Substitutions in a nanobody modelled against galectin

The target was a galectin, or possibly one domain of it: AVPFSGTIQGGLQDGFQITVNGAVLSSSGTTQTVIHTVQSASGQMFSQTPAIPPMMYPHPAYPMPFITTIPGGLYPSKSIILSGTVLPSAQRFHINLCSGSHIAFHMNPRFDENAVVRNTQINNSWGSEERSLPRKMPFVRGQSFSVWILCEAHCLKVAVDGQHVFEYYHRLRNLPTINKLEVGGDIQLTHVQT

The starting nanobody, numbered sequentially like the target, was: QVQLQESGGGLVQAGGSLRLSCAASGRVLSIYPMGWFRQAPGKEREFVAAVSRDGGSTYYADSVKGRFTISRDNAKNTVFLQMNSLKPEDTAVYYCAGEVYGSNNYREKDVDYWGKGTQVTVSS

The predicted pose of the binder on its target:
Amino acid sequence: AVPFSGTIQGGLQDGFQITVNGAVLSSSGTTQTVIHTVQSASGQMFSQTPAIPPMMYPHPAYPMPFITTIPGGLYPSKSIILSGTVLPSAQRFHINLCSGSHIAFHMNPRFDENAVVRNTQINNSWGSEERSLPRKMPFVRGQSFSVWILCEAHCLKVAVDGQHVFEYYHRLRNLPTINKLEVGGDIQLTHVQT
Amino acid sequence: QVQLQESGGGLVQAGGSLRLSCAASGRVLSIYPMGWFRQAPGKEREFVAAVSRDGGSTYYADSVKGRFTISRDNAKNTVFLQMNSLKPEDTAVYYCAGEVYGSNNYREKDVDYWGKGTQVTVSS
């Protein structure tokens, strides 16, 4: 979604690169793709520069399933960002935002059904599935992805690779209690920002 | 990525008890419903029991209700099936099952991870 904001996990470091993929619309309607890379300046005269320059490592793959806390839970303007790669033979993966034992938001790309299923589980019972998409399946086996989840007062807005995919109206509305992220299934997860 | 391994099967006389265990290697199972299925010779695999991801809800096939108890220990990444008052009809290979993508039904087709199975034989 545009505009968006994000936190650089660990801050800027020497050799760190940020790649932003998107499309820029011109006044004539022409679309231009812009790749923007931002690097930090190397060692300042007054900074605590390490004796050996820090290497910028690829973020190691997270253990799967991955479970972490969302400090403060959800609130309007809160963003959650996930990046990873879909496994070559993937069948399904999911992203859960949870309130205690309830799943406030379940997002479940299913390659075997060519669908992205969304639902909520309250007291271990699933509600009604939502499946509508404006375009084809945004995830591709073997391909890297970026998911942005933006919390607004009435809904979550979800973008994949910078392109809006769907809204999901809150079914559990006590947003600050939605404070746990779970990610599982057939992906390699390489970046999580809560 | 999840590999399930059952243990605890064997031969037991009718009226006896067995406790099956299902351990997962390498991965946390706390976000998945888990269950047990069984397959008797010449029959289709059938549902036995299921437990919700948090352990708070359990479900049983009518044929085992009151005799079998499913439980889970998420800290140890393990699911258990306590089988009491065993009957010869309970003779089967028992499979641990993980349902990665939840539904309100405990169907074989919704199972994404299967164990290798453990034999339970109940003699009369």

All structures and binding effects here were computed and would need to be confirmed by experiment.

The first candidate carried P33A in CDR1, where the proline made no steady contact with the target. It ranked far higher than the starting design and became the parent. The alanine made no steady contact either, but binder Q1 gained a hydrogen bond to the backbone of target G185, D54 gained one to target N124, and V100 settled against target H106. Binder N104 let go of target W126. The benefit was probably indirect, with removal of the rigid proline ring letting the loops adjust.

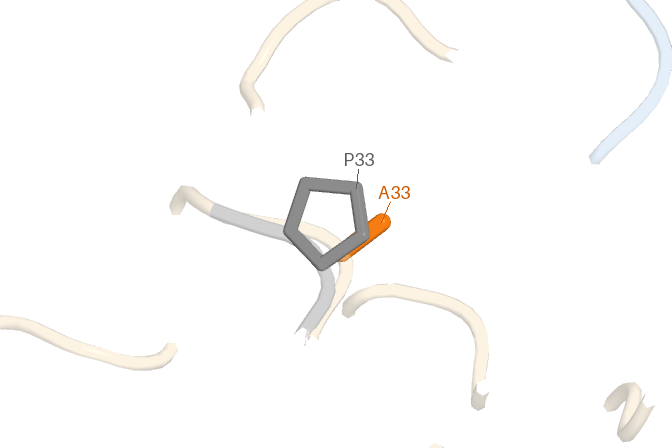
P33A has no target residue close enough to draw; close-ups show the old side chain in gray, the new one in orange and any target residues in blue. In every panel, a dashed line is a polar contact in that particular model; some don't hold up in repeat predictions, and the text doesn't count them.

K109R changed a CDR3 lysine that formed a salt bridge with target E113 and lay near the like charge of target R92. The calculation disfavored it. Arginine kept the salt bridge, but binder Y32 lost its packing on target H94, as did V100 on target H106. Conserving the charge apparently did not preserve the fit elsewhere.

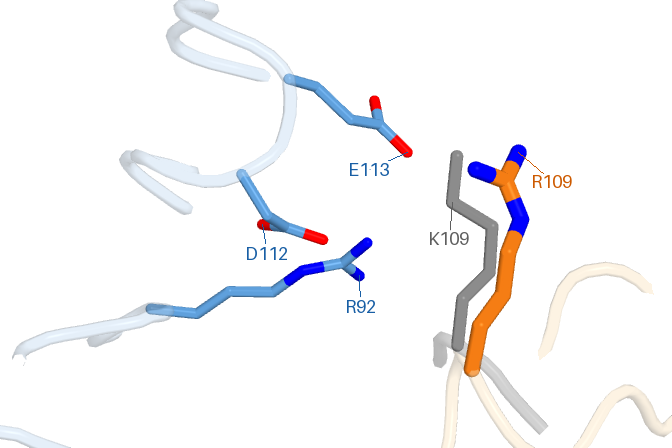
K109R is shown with target R92, D112 and E113.

In CDR1, V28T replaced a valine resting against target P65. This candidate ranked lower than the parent. Threonine only grazed target P65 and I67, and the Y32 and V100 contacts with the target histidines were again lost, despite new hydrogen bonds elsewhere. Threonine resembles valine in shape, but its hydroxyl probably suited this nonpolar patch less well than a methyl group.

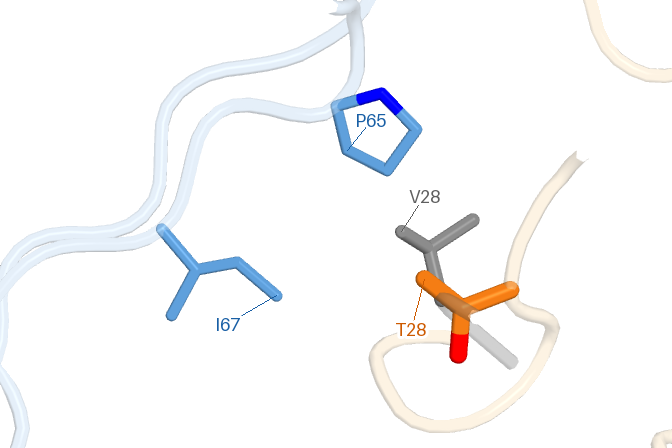
V28T is shown with target P65 and I67.

S52I altered a CDR2 serine that lay against target N124 and hydrogen-bonded to it. Predicted affinity decreased sharply, and the complex could not be modelled with confidence. Isoleucine has no side-chain group that can hydrogen-bond, and its branched bulk may have crowded the asparagine.

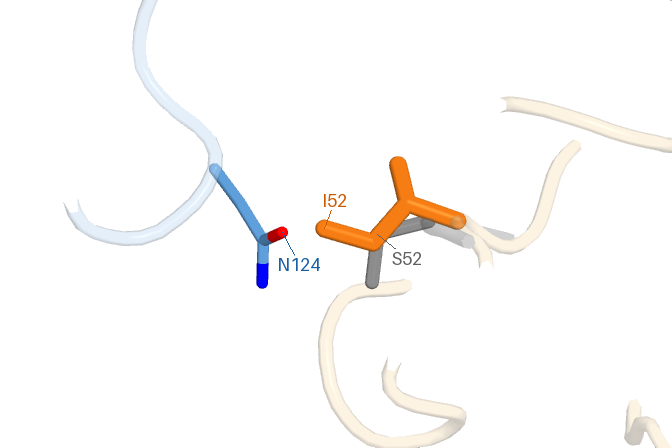
S52I is shown near target N124, with the variant laid onto the parent's pose.

The next substitution was Y101R in CDR3. The tyrosine packed against target H106, W126 and E129 and formed hydrogen bonds with target N119 and E129. The candidate ranked lower. R101 made only a backbone hydrogen bond to target W126, with no salt bridge to E129, while binder R107 came near the like charge of target R131. A flexible, charged side chain seemed a poor replacement for a flat ring tipped with a hydroxyl.

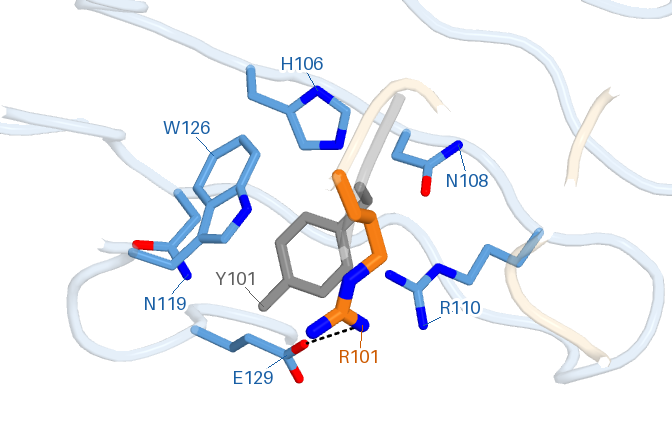
Y101R is shown with target H106, N108, R110, N119, W126 and E129.

S57Y exchanged another CDR2 serine that touched and hydrogen-bonded to target N124. Predicted affinity decreased. The tyrosine packed on target N123 and N124 but lacked the serine's hydrogen bond, and binder S52 and D54 lost theirs to N124 as well. Binder Y59 gained one there, which apparently did not compensate. The large ring probably disturbed a network built from short polar side chains.

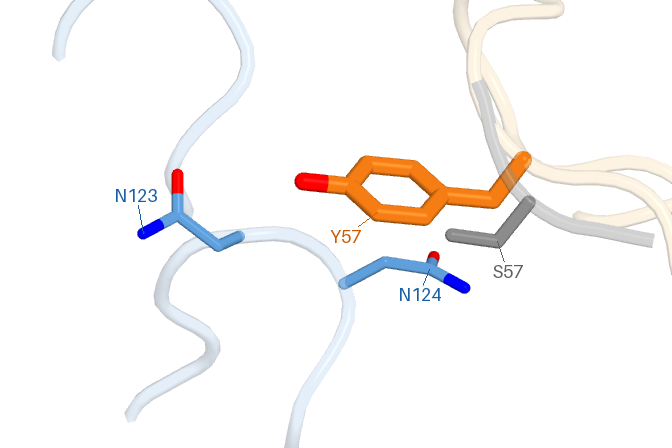
S57Y is shown with target N123 and N124.

V100E placed a glutamate in CDR3 where valine had packed against target H94 and H106. The calculation strongly disfavored this candidate. Yet glutamate kept that packing and added hydrogen bonds to target H94 and N96, so the contacts alone did not explain the result. One possibility is that partly burying a carboxylate cost more in lost hydration than the new bonds returned.

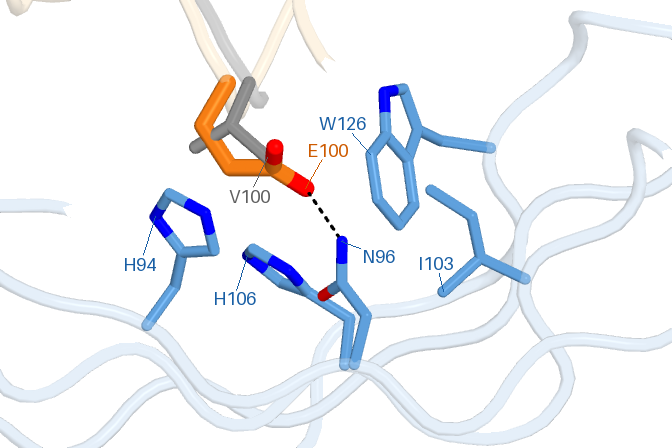
V100E is shown with target H94, N96, I103, H106 and W126.

S103G removed the side chain of a CDR3 serine that had no steady target contact. The candidate ranked higher and became the parent, now carrying both P33A and S103G. The glycine just brushed target N124, while binder G102 gained a backbone hydrogen bond to target W126 and N104 packed against target S125. That hydrogen bond had also appeared in lower-ranked candidates, so it was unlikely to be the whole explanation. Glycine allows backbone angles that other residues resist, which may have helped the loop settle.

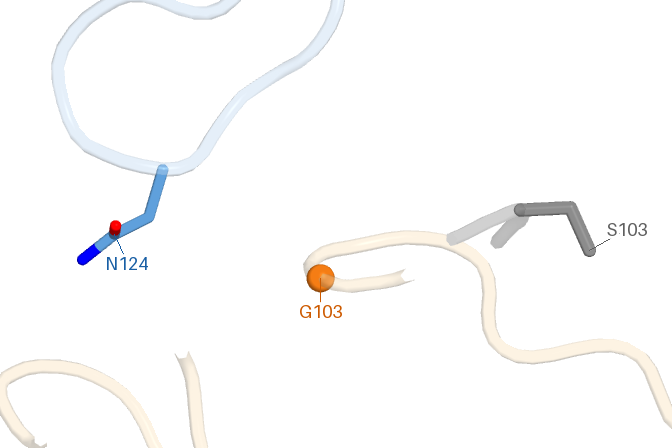
S103G is shown near target N124, with the earlier binder laid onto the new pose.

G103Y then put an aromatic ring in place of that glycine, with its light touch on target N124. It ranked far below the new parent. The tyrosine found no steady partner, and binder V28, Y32 and D54 lost interactions with target P65, H94 and S101, respectively. Losses in the other loops suggested that a bulky residue here shifted the way the whole nanobody sat.

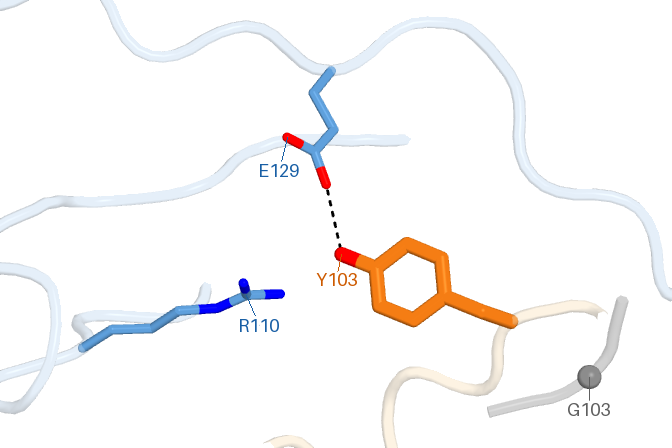
G103Y is shown with target R110 and E129, with the earlier binder laid onto the new pose.

Y101I returned to the CDR3 tyrosine, which in this parent also packed on target R110 and made a backbone hydrogen bond to target W126. Predicted affinity decreased greatly, and no reliable binding arrangement emerged. Isoleucine is hydrophobic but lacks the ring's flat face, reach and hydroxyl. Together with Y101R, this suggested that the site rewarded tyrosine's combination of aromatic packing and hydrogen bonding.

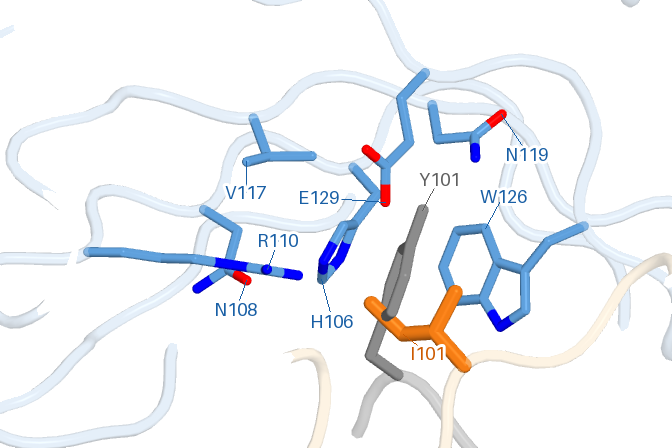
Y101I is shown with target H106, N108, R110, V117, N119, W126 and E129.

G102A added a methyl group to the neighboring CDR3 glycine, whose backbone hydrogen-bonded to target W126. The candidate was strongly disfavored, and its placement on the target was uncertain. Alanine can make the same backbone bond in principle, so the likelier difficulty was a lack of room or a loop conformation that needed glycine.

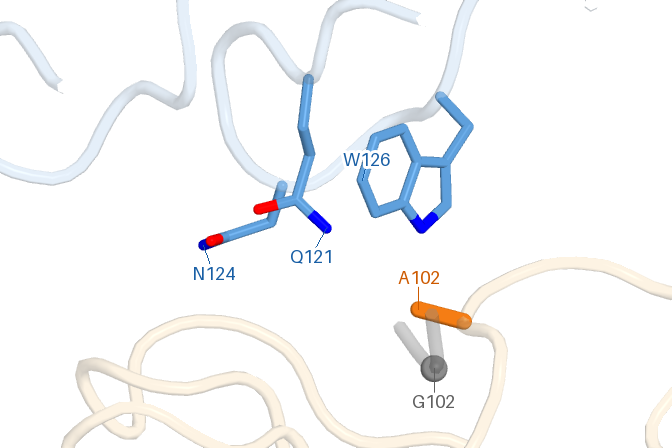
G102A is shown with target Q121, N124 and W126.

In CDR2, R53S shortened an arginine that packed on target I103 and formed a salt bridge with target E182, close to the like charge of target K180. This ranked far lower, with no dependable model of the complex. Serine offers neither the length nor the charge for those interactions, whose value presumably outweighed any repulsion from the lysine.

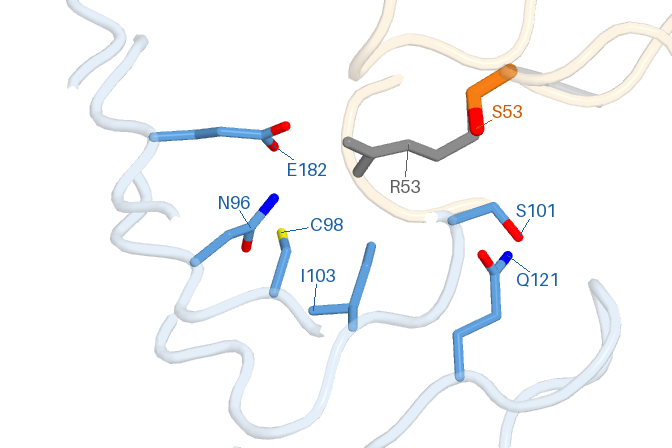
R53S is shown with target N96, C98, S101, I103, Q121 and E182, with the variant laid onto the parent's pose.

Y32L replaced the CDR1 tyrosine that leaned on target H94. A large decrease in predicted affinity followed. Leucine made no steady target contact, and binder Q1 and D54 lost their hold on target G185 and S101. An aromatic ring probably met the histidine better than a shorter, branched side chain could.

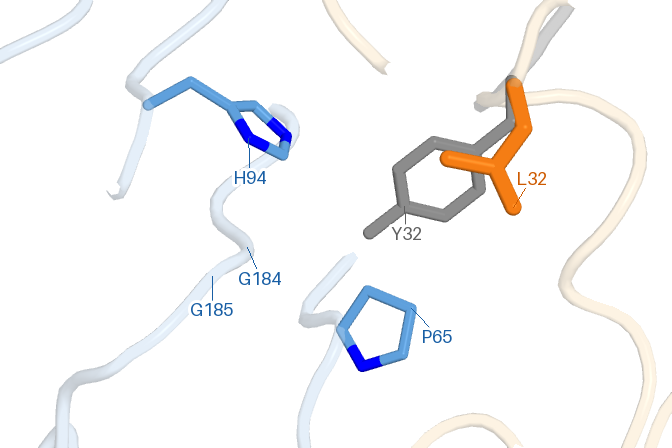
Y32L is shown with target P65, H94, G184 and G185.

I31K changed the adjacent CDR1 isoleucine, which packed against target P65, I67 and E182. The calculation disfavored it heavily and could not place the nanobody with confidence. Although lysine might have paired with the glutamate, the proline and isoleucine formed a nonpolar surface that was likely a poor setting for a charge.

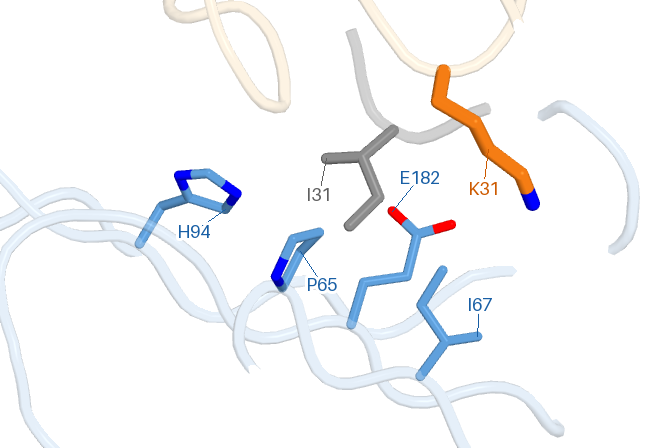
I31K is shown with target P65, I67, H94 and E182.

G103K introduced a lysine at the CDR3 glycine that lightly touched target N124. It ranked far lower than the parent. The lysine only skimmed target E129, and packing was lost between binder Y32 and target H94 and between binder N104 and target S125. With serine, tyrosine and lysine all ranking below glycine, this position appeared to work best without a side chain.

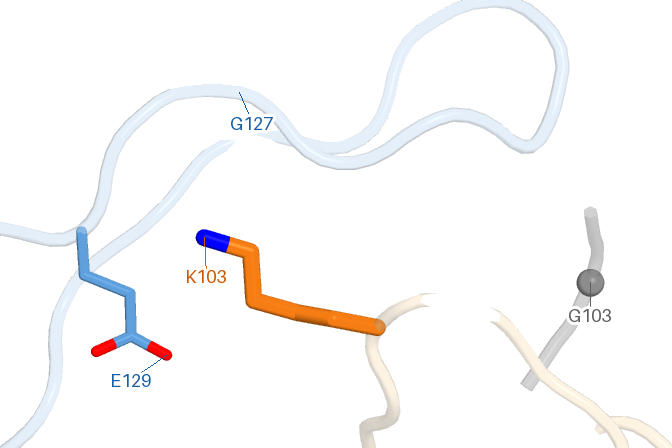
G103K is shown with target G127 and E129, with the earlier binder laid onto the new pose.

The best design carried P33A and S103G, ranked far above the start, and had a confidently predicted interface. Its sequence was: QVQLQESGGGLVQAGGSLRLSCAASGRVLSIYAMGWFRQAPGKEREFVAAVSRDGGSTYYADSVKGRFTISRDNAKNTVFLQMNSLKPEDTAVYYCAGEVYGGNNYREKDVDYWGKGTQVTVSS

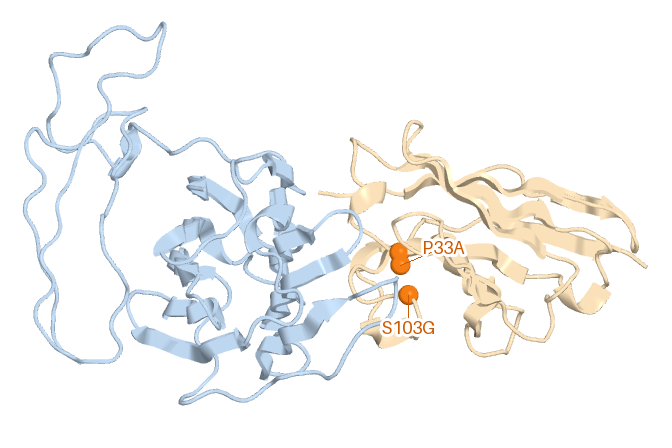
The final complex is shown with the target in pale blue, the binder in pale orange and the side chains that differ from the start as orange spheres.

Against this galectin, the predictions favored nonpolar binder residues at V28 and I31 for the patch around target P65, an aromatic Y32 against target H94, and an uncharged V100 against target H94 and H106. In CDR2 they favored the long, positive R53 reaching target E182, and small polar side chains at S52 and S57 for hydrogen bonding to target N124. In CDR3 they favored Y101, with its ring against target H106 and W126 and hydrogen bonds to target N119 and E129, followed by glycines at 102 and 103. Alanine was preferred to proline at binder position 33, and lysine to arginine at 109.

The changes to avoid, by these predictions, were polarity or charge at the nonpolar contacts, bulk near target N124 or at the CDR3 glycines, and loss of the tyrosine rings or the R53 salt bridge. Both favored substitutions trimmed residues that had no steady target contact, which suggested that this surface rewarded loops able to settle around their existing contacts.